# Side-chain swaps in an antibody Fv against a YqcC-like protein

The target was a YqcC-like domain-containing protein from Gammaproteobacteria.

Target sequence: MEKVEYQIADLLLAIETEMRRLALWGEQPPEPERLESLVPFCHDTLEFHQWLQWVFLPQMKRLLENGQTLPTECDIYPLAEYSFNQQPTDAAQLLTLILNFDRLISRNN

Starting Fv, numbered sequentially along each chain: VH: EVQLQQSGPELVKPGASVKMSCKASGYSSIFYQMHWVKQKPGQGLEWIGYIDPDNGKTKYNEKFKGKATLTSDKSSSTAYMELSSLASEDSAVYYCARASVLANMDYWGQGTLVTVSA VL: NIMMTQSPSSLAVSAGEKVTMSCKSSQSVFLSPNNLNLLAWYQQKPGQSPKLLIYWASKRYSGVPDRFTGSGSGTDFTLTISSVQAEDLAVYYCHQMTATQTFGGGTKLEIK

The two are predicted to dock like this:
């Protein structure tokens, strides 16, 4: 059976790839002050796809690269579903990848 | 299961400080913040601030800057709040509550009663 | 700060009755980047810590009975309990997370 870290790494890469395919991957980081919001998780300053690209994915990649303890619970899918269902972008595949990520993290705790 | 276990009640004199704890178990703290909330006896809820246990970043309600100090120990999964220069208006139950990226506080500790007696 | 005004401050009803309580914010709690109302409802039973009922104005938290319904947008929000049960005796607080977080003053529900 493949180590869960390899499965997580594959999912993170697939999420990035799909975000690029959907034109949801920016070349410039947000202004630093947008990452310093009083509102938890920058809900007032970042769209969900910006939070994925500039906060979530880098943090998960660092955990894997450093061999650090992985999270044992993850529930970002409801926010992803809500966010993308309010937009014209057909994000069905991206949503599936995010759901699989939540399930993989939560099942292997 | 997710649990937030808070330290026991404190009886303190005016002018002293108190440091209380909130030990998290049943989950990893990544992508969660620890929030602190004050409730005076028979009254409503008042937000104090939060700490991100992963990087130590804090944000405070301006009303509590200088009064409350939030810290965390990642290795023990424990968040701390220190209240300084205690006065009678600081007598309250203090809750810790975790917040998720869904912007909700889904688990709360049992509360720590602080009583400041003149 | 955003002021959260709840009404009524208290009410008493018989089991099985429908209850509606209001929460009004002094500023909109709707956030544009993600189109969310960051408005939650908490239940605090006597002697207990608060428990999450509703978030994003209308989404029920896991395990919350269907009789609890949140609605509203912007500045005007409602919590409805369609058929009150004896165990619903509590104070209900609304809460916003769009700025410095604030809670409403609470609505105390008593069962006759």
């Amino acid at each position: 059976m493949e180590k869960v870290e390899y499965q997580i790494a594959d999912l993170l890469l697939a999420i990035e790839t799909e975000m690029r395919r959907l034109a949801l991957w920016g070349e410039q980081p947000p202004e630093p002050e947008r990452l310093e919001s009083l509102v938890p998780f920058c809900h007032d300053t970042l769209e969900f796809h910006q939070w994925l690209q500039w906060v979530f994915l880098p943090q998960m990649k660092r955990l894997l690269e450093n061999g650090q303890t992985l999270p044992t619970e993850c529930d970002i899918y409801p926010l992803a579903e809500y966010s993308f269902n309010q937009q014209p972008t057909d994000a069905a595949q991206l949503l599936t990848l995010i759901l699989n990520f939540d399930r993989l993290i939560s099942r292997n705790n | 299961e997710v649990q937030l276990q808070q330290s026991g009640p404190e009886l303190v004199k005016p002018g002293a400080s108190v440091k209380m704890s909130c030990k998290a178990s049943g989950y990893s703290s990544i992508f969660y913040q620890m929030h602190w909330v004050k409730q005076k006896p028979g009254q409503g809820l008042e937000w104090i601030g939060y700490i991100d246990p992963d990087n130590g970043k804090t944000k405070y309600n301006e009303k509590f800057k200088g009064k409350a100090t939030l810290t965390s120990d990642k290795s023990s999964s424990t968040a701390y709040m220190e209240l300084s220069s205690l006065a009678s208006e600081d007598s309250a139950v203090y809750y810790c509550a975790r917040a998720s990226v869904l912007a909700n506080m889904d688990y709360w500790g049992q509360g720590t009663l602080v009583t400041v007696s003149a | 700060n955003i002021m959260m005004t709840q009404s009524p401050s208290s009410l008493a009803v018989s089991a099985g009755e429908k209850v509606t309580m209001s929460c009004k914010s002094s500023q909109s709690v709707f956030l544009s980047p993600n189109n969310l109302n960051l408005l939650a409802w908490y239940q605090q039973k006597p002697g207990q810590s608060p428990k999450l009922l509703i978030y994003w104005a209308s989404k029920r938290y896991s395990g919350v009975p269907d009789r609890f319904t949140g609605s509203g947008s912007g500045t005007d929000f409602t919590l409805t309990i369609s058929s009150v049960q004896a165990e619903d005796l509590a104070v209900y607080y609304c809460h916003q997370m769009t700025a410095t977080q604030t809670f409403g003053g609470g609505t105390k529900l008593e069962i006759k």

All structures were computed rather than measured, so every effect on binding is a prediction.

## Candidate 1: heavy Q33Y/light P33T

Heavy Q33 lay against target P40 and F41, and light P33 against target D44, L46 and E47. Following these swaps, the Fv was predicted to bind about as strongly as before, and the starting design remained the running best. Both new residues kept the old partners, and the threonine added a hydrogen bond to the target D44 backbone, without evident net benefit.

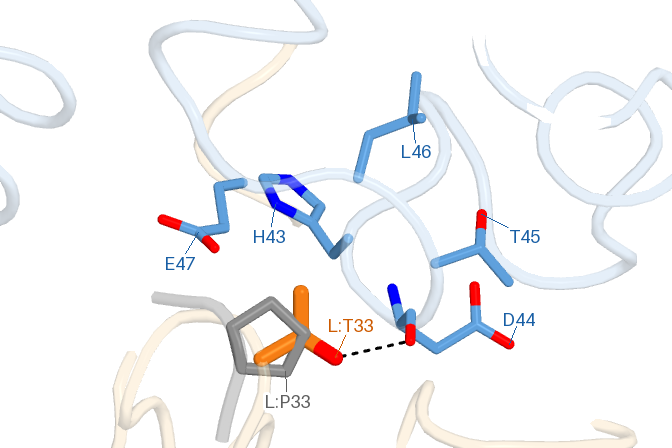
Light P33T beside target D44, L46 and E47, with the old side chain gray, the new one orange and the target's residues blue. Each close-up shows one of several predicted models, with close polar atoms joined by dashes; some don't hold up in repeat predictions, and the text doesn't count them.

## Candidate 2: heavy S100Y/A103T

In CDR-H3, heavy S100 grazed target F41 and heavy A103 grazed target H43. Predicted affinity fell sharply, and the pair was dropped. The complex could not be modelled with confidence, so the contacts offered no explanation. One or both positions may have lacked room for a larger side chain.

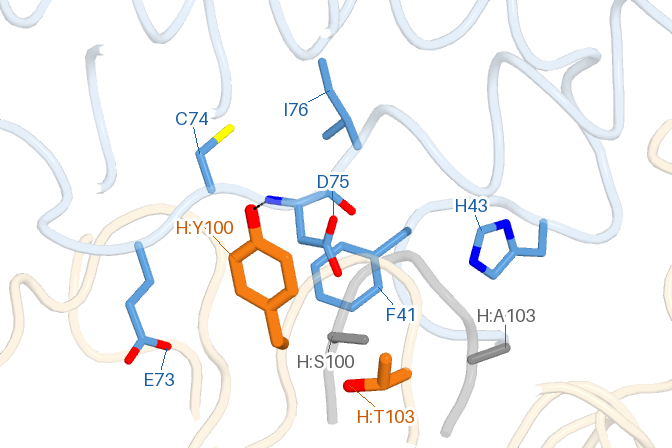
Heavy S100Y/A103T with target F41, H43 and E73 to I76.

## Candidate 3: heavy S28T/light P33V

Heavy S28 rested on target P71 and hydrogen-bonded through its backbone to T72, while light P33 lay against target D44, L46 and E47. This variant was predicted to engage the target more strongly and became the running best. The threonine only brushed target T69 to T72, and the valine kept proline's partners. Light N34 gained a hydrogen bond to the target H43 backbone, but had also done so in candidate 1, so the contacts did not explain the gain.

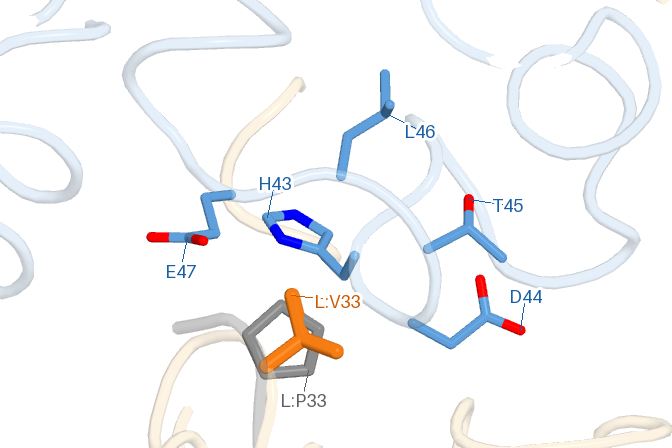
Light P33V with target H43 to E47.

## Candidate 4: heavy R98F/S100E

Heavy R98 formed a salt bridge with target E73, and heavy S100 lay at the edge of target F41. In predicted binding, the variant was impaired, and it was set aside. The phenylalanine found no stable partner, the glutamate still only skimmed F41, and heavy K57 lost its salt bridge to target E36. Removing a positive charge and adding a negative one probably suited this acidic surface poorly.

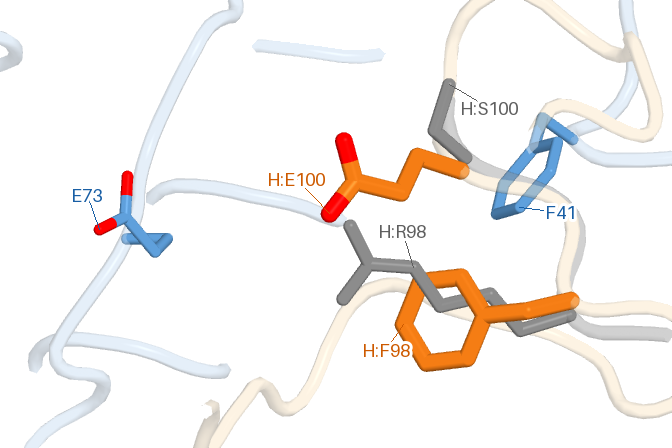
Heavy R98F/S100E with target F41 and E73.

## Candidate 5: heavy Y50M/light Y55W

Heavy Y50 hydrogen-bonded to the target S37 backbone, and the framework residue light Y55 barely reached target P78. The computed effect on binding was essentially null, so the running best stood. Methionine made no lasting contact, whereas tryptophan settled against P78. Either the new packing offset the lost hydrogen bond, or neither mattered much.

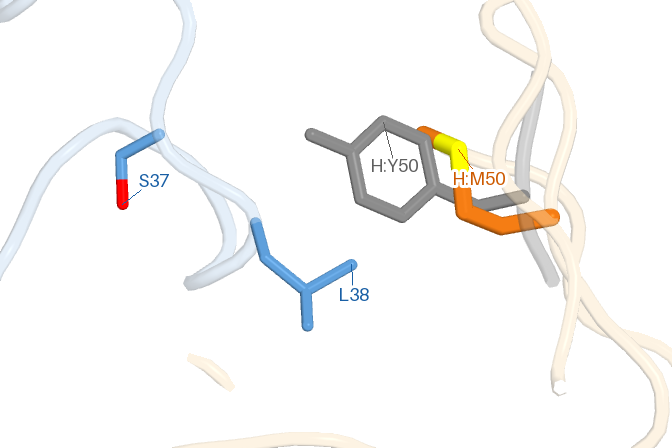
Heavy Y50M with target S37 and L38.

## Candidate 6: heavy A99K/V101L

Heavy A99 just touched target F41. Heavy V101 sat among target F41, W51 and I76, with its backbone hydrogen-bonded to H43. After these swaps, the Fv was expected to bind far more weakly, and they were not kept. The lysine reached target P40, the leucine lost I76, and heavy Y50 and K57 lost their bonds to target S37 and E36. A charge beside the nonpolar P40 and F41 was a plausible cause, since burying one strips away its water.

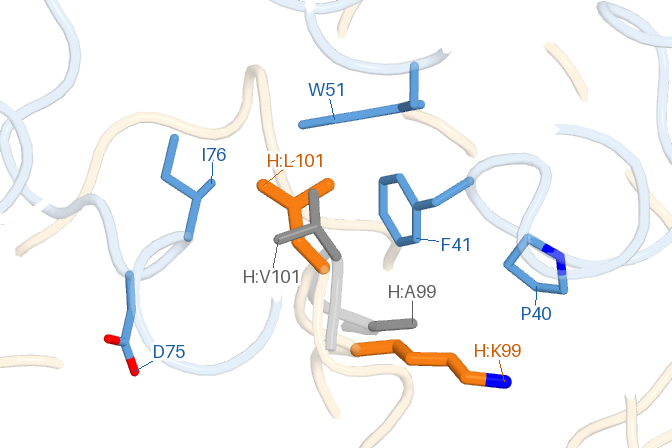
Heavy A99K/V101L with target P40, F41, W51 and I76.

## Candidate 7: heavy L102F/light L38I

Heavy L102 covered target P78 and L79, and light L38 leaned on target H43. Predicted affinity went down, leaving the running best in place. The phenylalanine found no additional partners, the isoleucine lost H43, and neighboring heavy V101 came away from target I76. The leucines' shapes apparently fitted better than these equally nonpolar replacements, though the pair could not be separated.

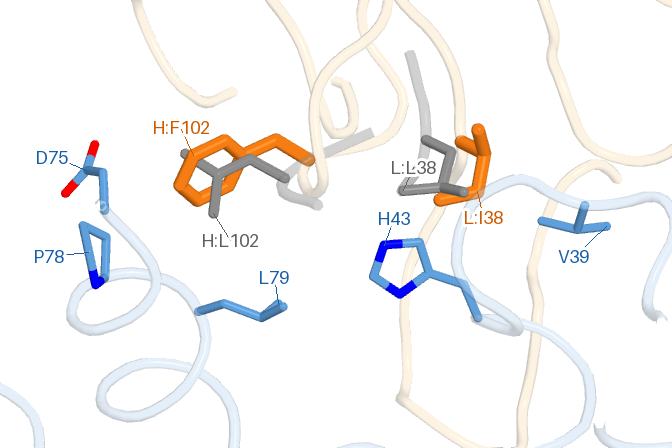
Heavy L102F/light L38I with target H43, P78 and L79.

## Candidate 8: light N34Y/N35T

In CDR-L1, light N34 hydrogen-bonded to the backbone of target H43, L46 and F48. Light N35 bonded to target Y82 and Q86 and also lay against Q86. The variant engaged the target less strongly than the running best in the model and was discarded. Threonine preserved its position's hydrogen bonds, but tyrosine traded the backbone bonds for packing on target H43, F48, L79 and S83. Its ring may have been too bulky for a spot lined with polar backbone groups.

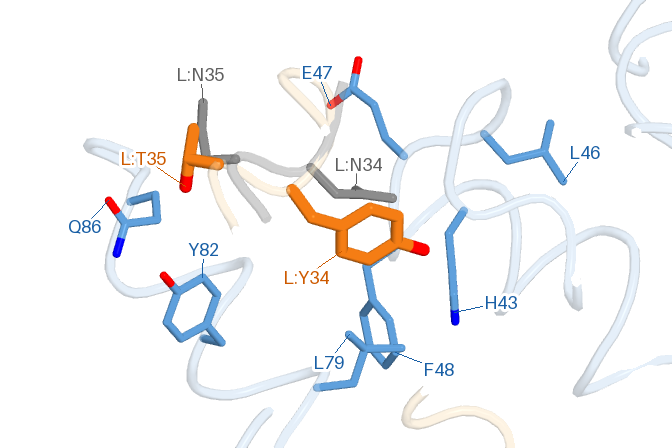
Light N34Y/N35T with target H43, L46, F48, L79, Y82 and Q86.

## Candidate 9: heavy A99V/light N34S

Heavy A99 had only slight contact with target F41, while light N34 bonded to the backbone of target H43, L46 and F48. Predicted binding improved, and this candidate became the running best. The valine packed against target P40, as lysine had, but without a charge. The serine kept only the H43 bond and nestled against that residue, and light V33 gained contact with target T45. A closer fit at either site could have accounted for the gain.

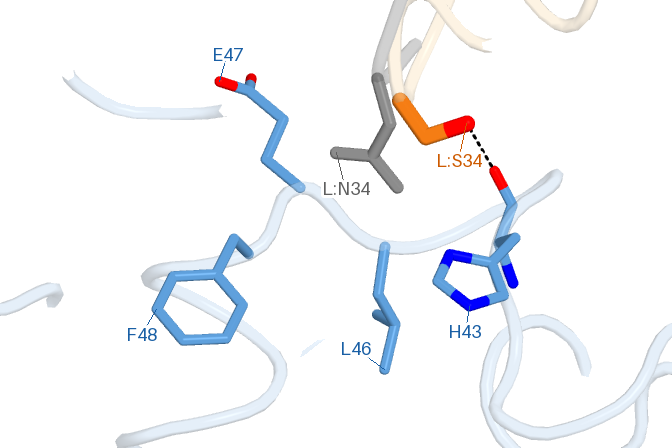
Light N34S with target H43, L46, E47 and F48.

## Candidate 10: heavy F31L/light L36W

Heavy F31 contacted target F56, M60, P71 and C74, and light L36 lay against target H43 and Y82. The predicted effect on binding was unfavorable, and neither swap was retained. Tryptophan added target L79, but leucine gave up M60 and P71. The smaller side chain probably underfilled the hydrophobic patch that the phenyl ring had covered, although the tryptophan's bulk could also have contributed.

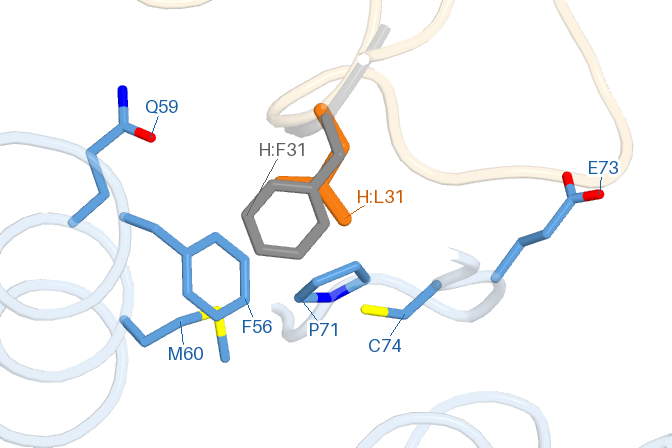
Heavy F31L with target F56, M60, P71 and C74.

## Candidate 11: heavy Q33R/V99A

Heavy Q33 rested on target P40 and F41, and heavy V99 on P40. With these swaps, the Fv was predicted to bind much more weakly, so the running best was unchanged. Arginine merely skirted target L38 to F41, and alanine no longer packed on P40. The loss of packing, together with a charge beside this nonpolar loop, likely explained the drop. Uncharged tyrosine had preserved the packing at heavy 33 in candidate 1.

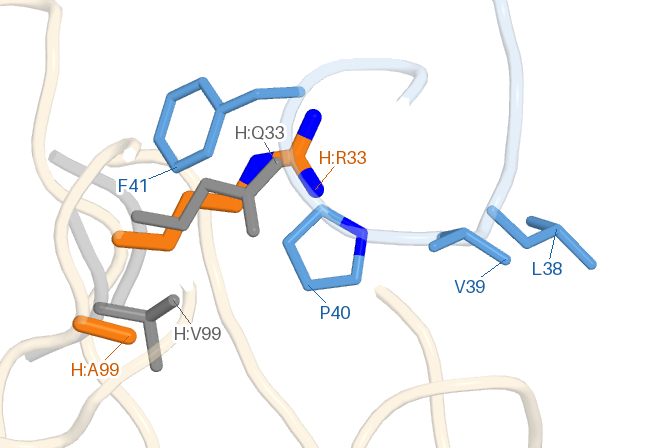
Heavy Q33R/V99A with target L38, V39, P40 and F41.

## Candidate 12: heavy T28F/S100G

In the running best, heavy T28 lay on target P71 and bonded through its backbone to T72, while heavy S100 grazed target F41. Predicted affinity stayed about level, and the swaps were not carried forward. The phenylalanine moved onto target T69 and still held T72 through its backbone, and glycine remained marginal to F41. Neither original side chain seemed essential.

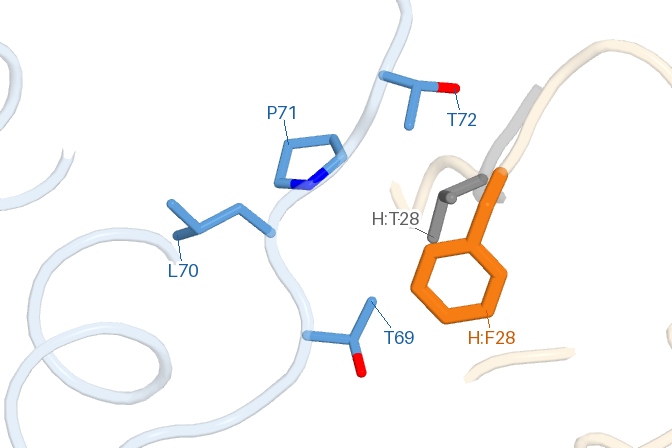
Heavy T28F with target T69 to T72.

## Candidate 13: heavy S29G/V101L

Heavy S29 had no consistent target contact. Heavy V101 packed among target F41, W51 and I76 and bonded through its backbone to H43. The variant was predicted to engage the target more strongly and became the running best. Leucine kept all of valine's partners, which pointed to the lysine as the likelier problem in candidate 6. Glycine only brushed target P71 and E73, but the flanking heavy T28 and I30 gained backbone-to-backbone bonds with target T72 and E73. Its flexibility may have let CDR-H1 settle along that loop.

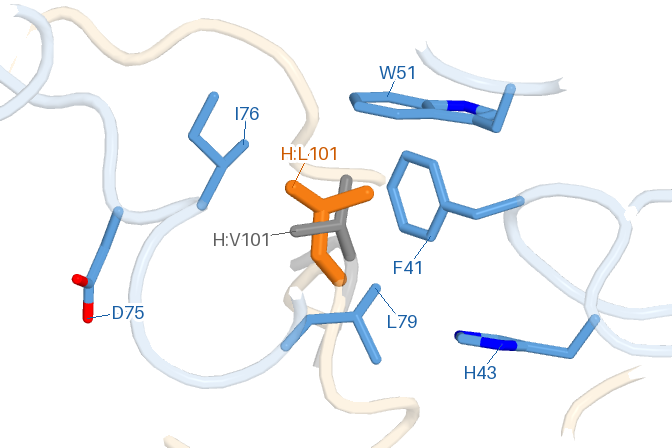
Heavy V101L with target F41, H43, W51 and I76.

## Candidate 14: heavy L101Y/light L31G

Heavy L101 filled the site formed by target F41, W51 and I76, and light L31 covered target H43 and D44. Predicted binding was severely impaired, and the candidate was dropped. Tyrosine kept its neighbors and added hydrogen bonds to the backbone of target D75 and I76, but glycine lost contact, and CDR-H1 lost its backbone pairing with target T72 and E73. The larger ring may have shifted the fit, the missing light-chain leucine may have loosened it, or both.

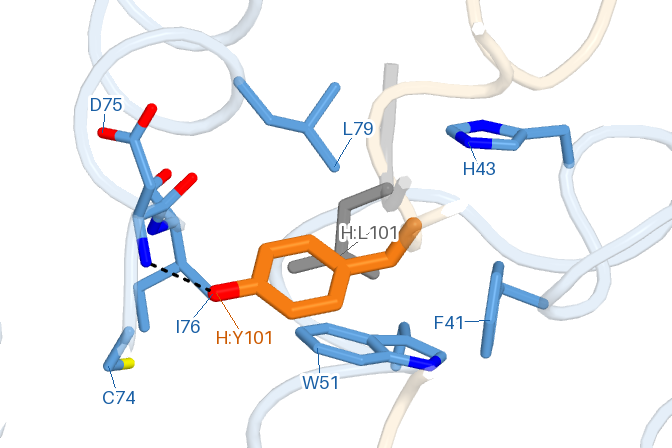
Heavy L101Y with target F41, W51, D75 and I76.

## Candidate 15: heavy G29A/F31M

Heavy G29 lay lightly against target P71 and E73, and heavy F31 contacted target W51, F56, Q59 and C74. The computed effect on binding was unfavorable, and the running best stood. Alanine made no stable contact, and methionine reached P71 but left W51 and Q59. The backbone pairing with target T72 and E73 disappeared, consistent with roles for glycine's flexibility and the aromatic ring, though neither was tested alone.

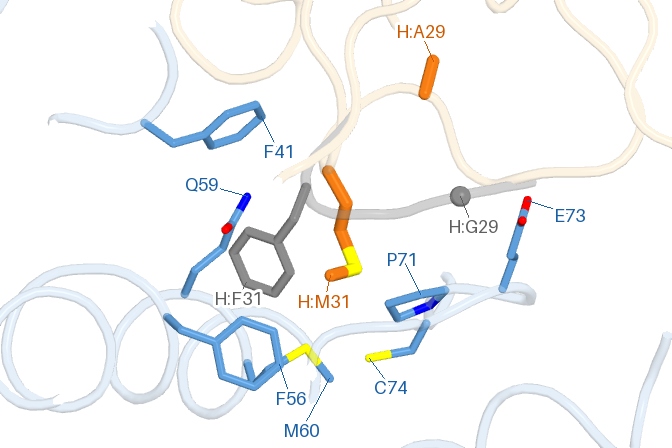
Heavy G29A/F31M with target F56, Q59, P71, E73 and C74.

## What the target wanted from a binder

The best design overall was candidate 13, carrying heavy S28T/S29G/A99V/V101L and light P33V/N34S. Its interface was modelled with confidence, and it was predicted to bind far better than the starting Fv.

Final sequence: VH: EVQLQQSGPELVKPGASVKMSCKASGYTGIFYQMHWVKQKPGQGLEWIGYIDPDNGKTKYNEKFKGKATLTSDKSSSTAYMELSSLASEDSAVYYCARVSLLANMDYWGQGTLVTVSA VL: NIMMTQSPSSLAVSAGEKVTMSCKSSQSVFLSVSNLNLLAWYQQKPGQSPKLLIYWASKRYSGVPDRFTGSGSGTDFTLTISSVQAEDLAVYYCHQMTATQTFGGGTKLEIK

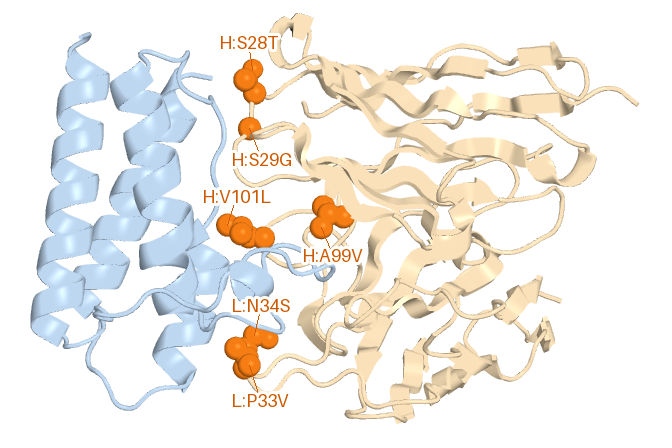
The final complex, with the target pale blue, the binder pale orange and the side chains that differ from the start as orange spheres.

Because swaps came in pairs, preferences at single positions remained inferences. At the hydrophobic center, the predictions favored medium aliphatic side chains in CDR-H3: heavy V99 on target P40, heavy L101 among target F41, W51 and I76, and heavy L102 on target P78 and L79. They also favored an uncharged residue at heavy 33 and an aromatic ring at heavy 31, against target W51 and F56.

Around that center, the predictions favored heavy G29, with its neighbors pairing along the backbone of target T72 and E73, and positive heavy R98 and K57 opposite target E73 and E36. Along target H43 to E47, they favored nonpolar light L31 and V33 and a small hydrogen-bonding residue at light 34.

Predicted binding suffered in candidates that placed a charge beside target P40 and F41, enlarged heavy 100, put aromatic rings at heavy 101 or 102 or light 34, or removed heavy F31, heavy R98 or light L31. Extra hydrogen bonds alone did not ensure a predicted gain.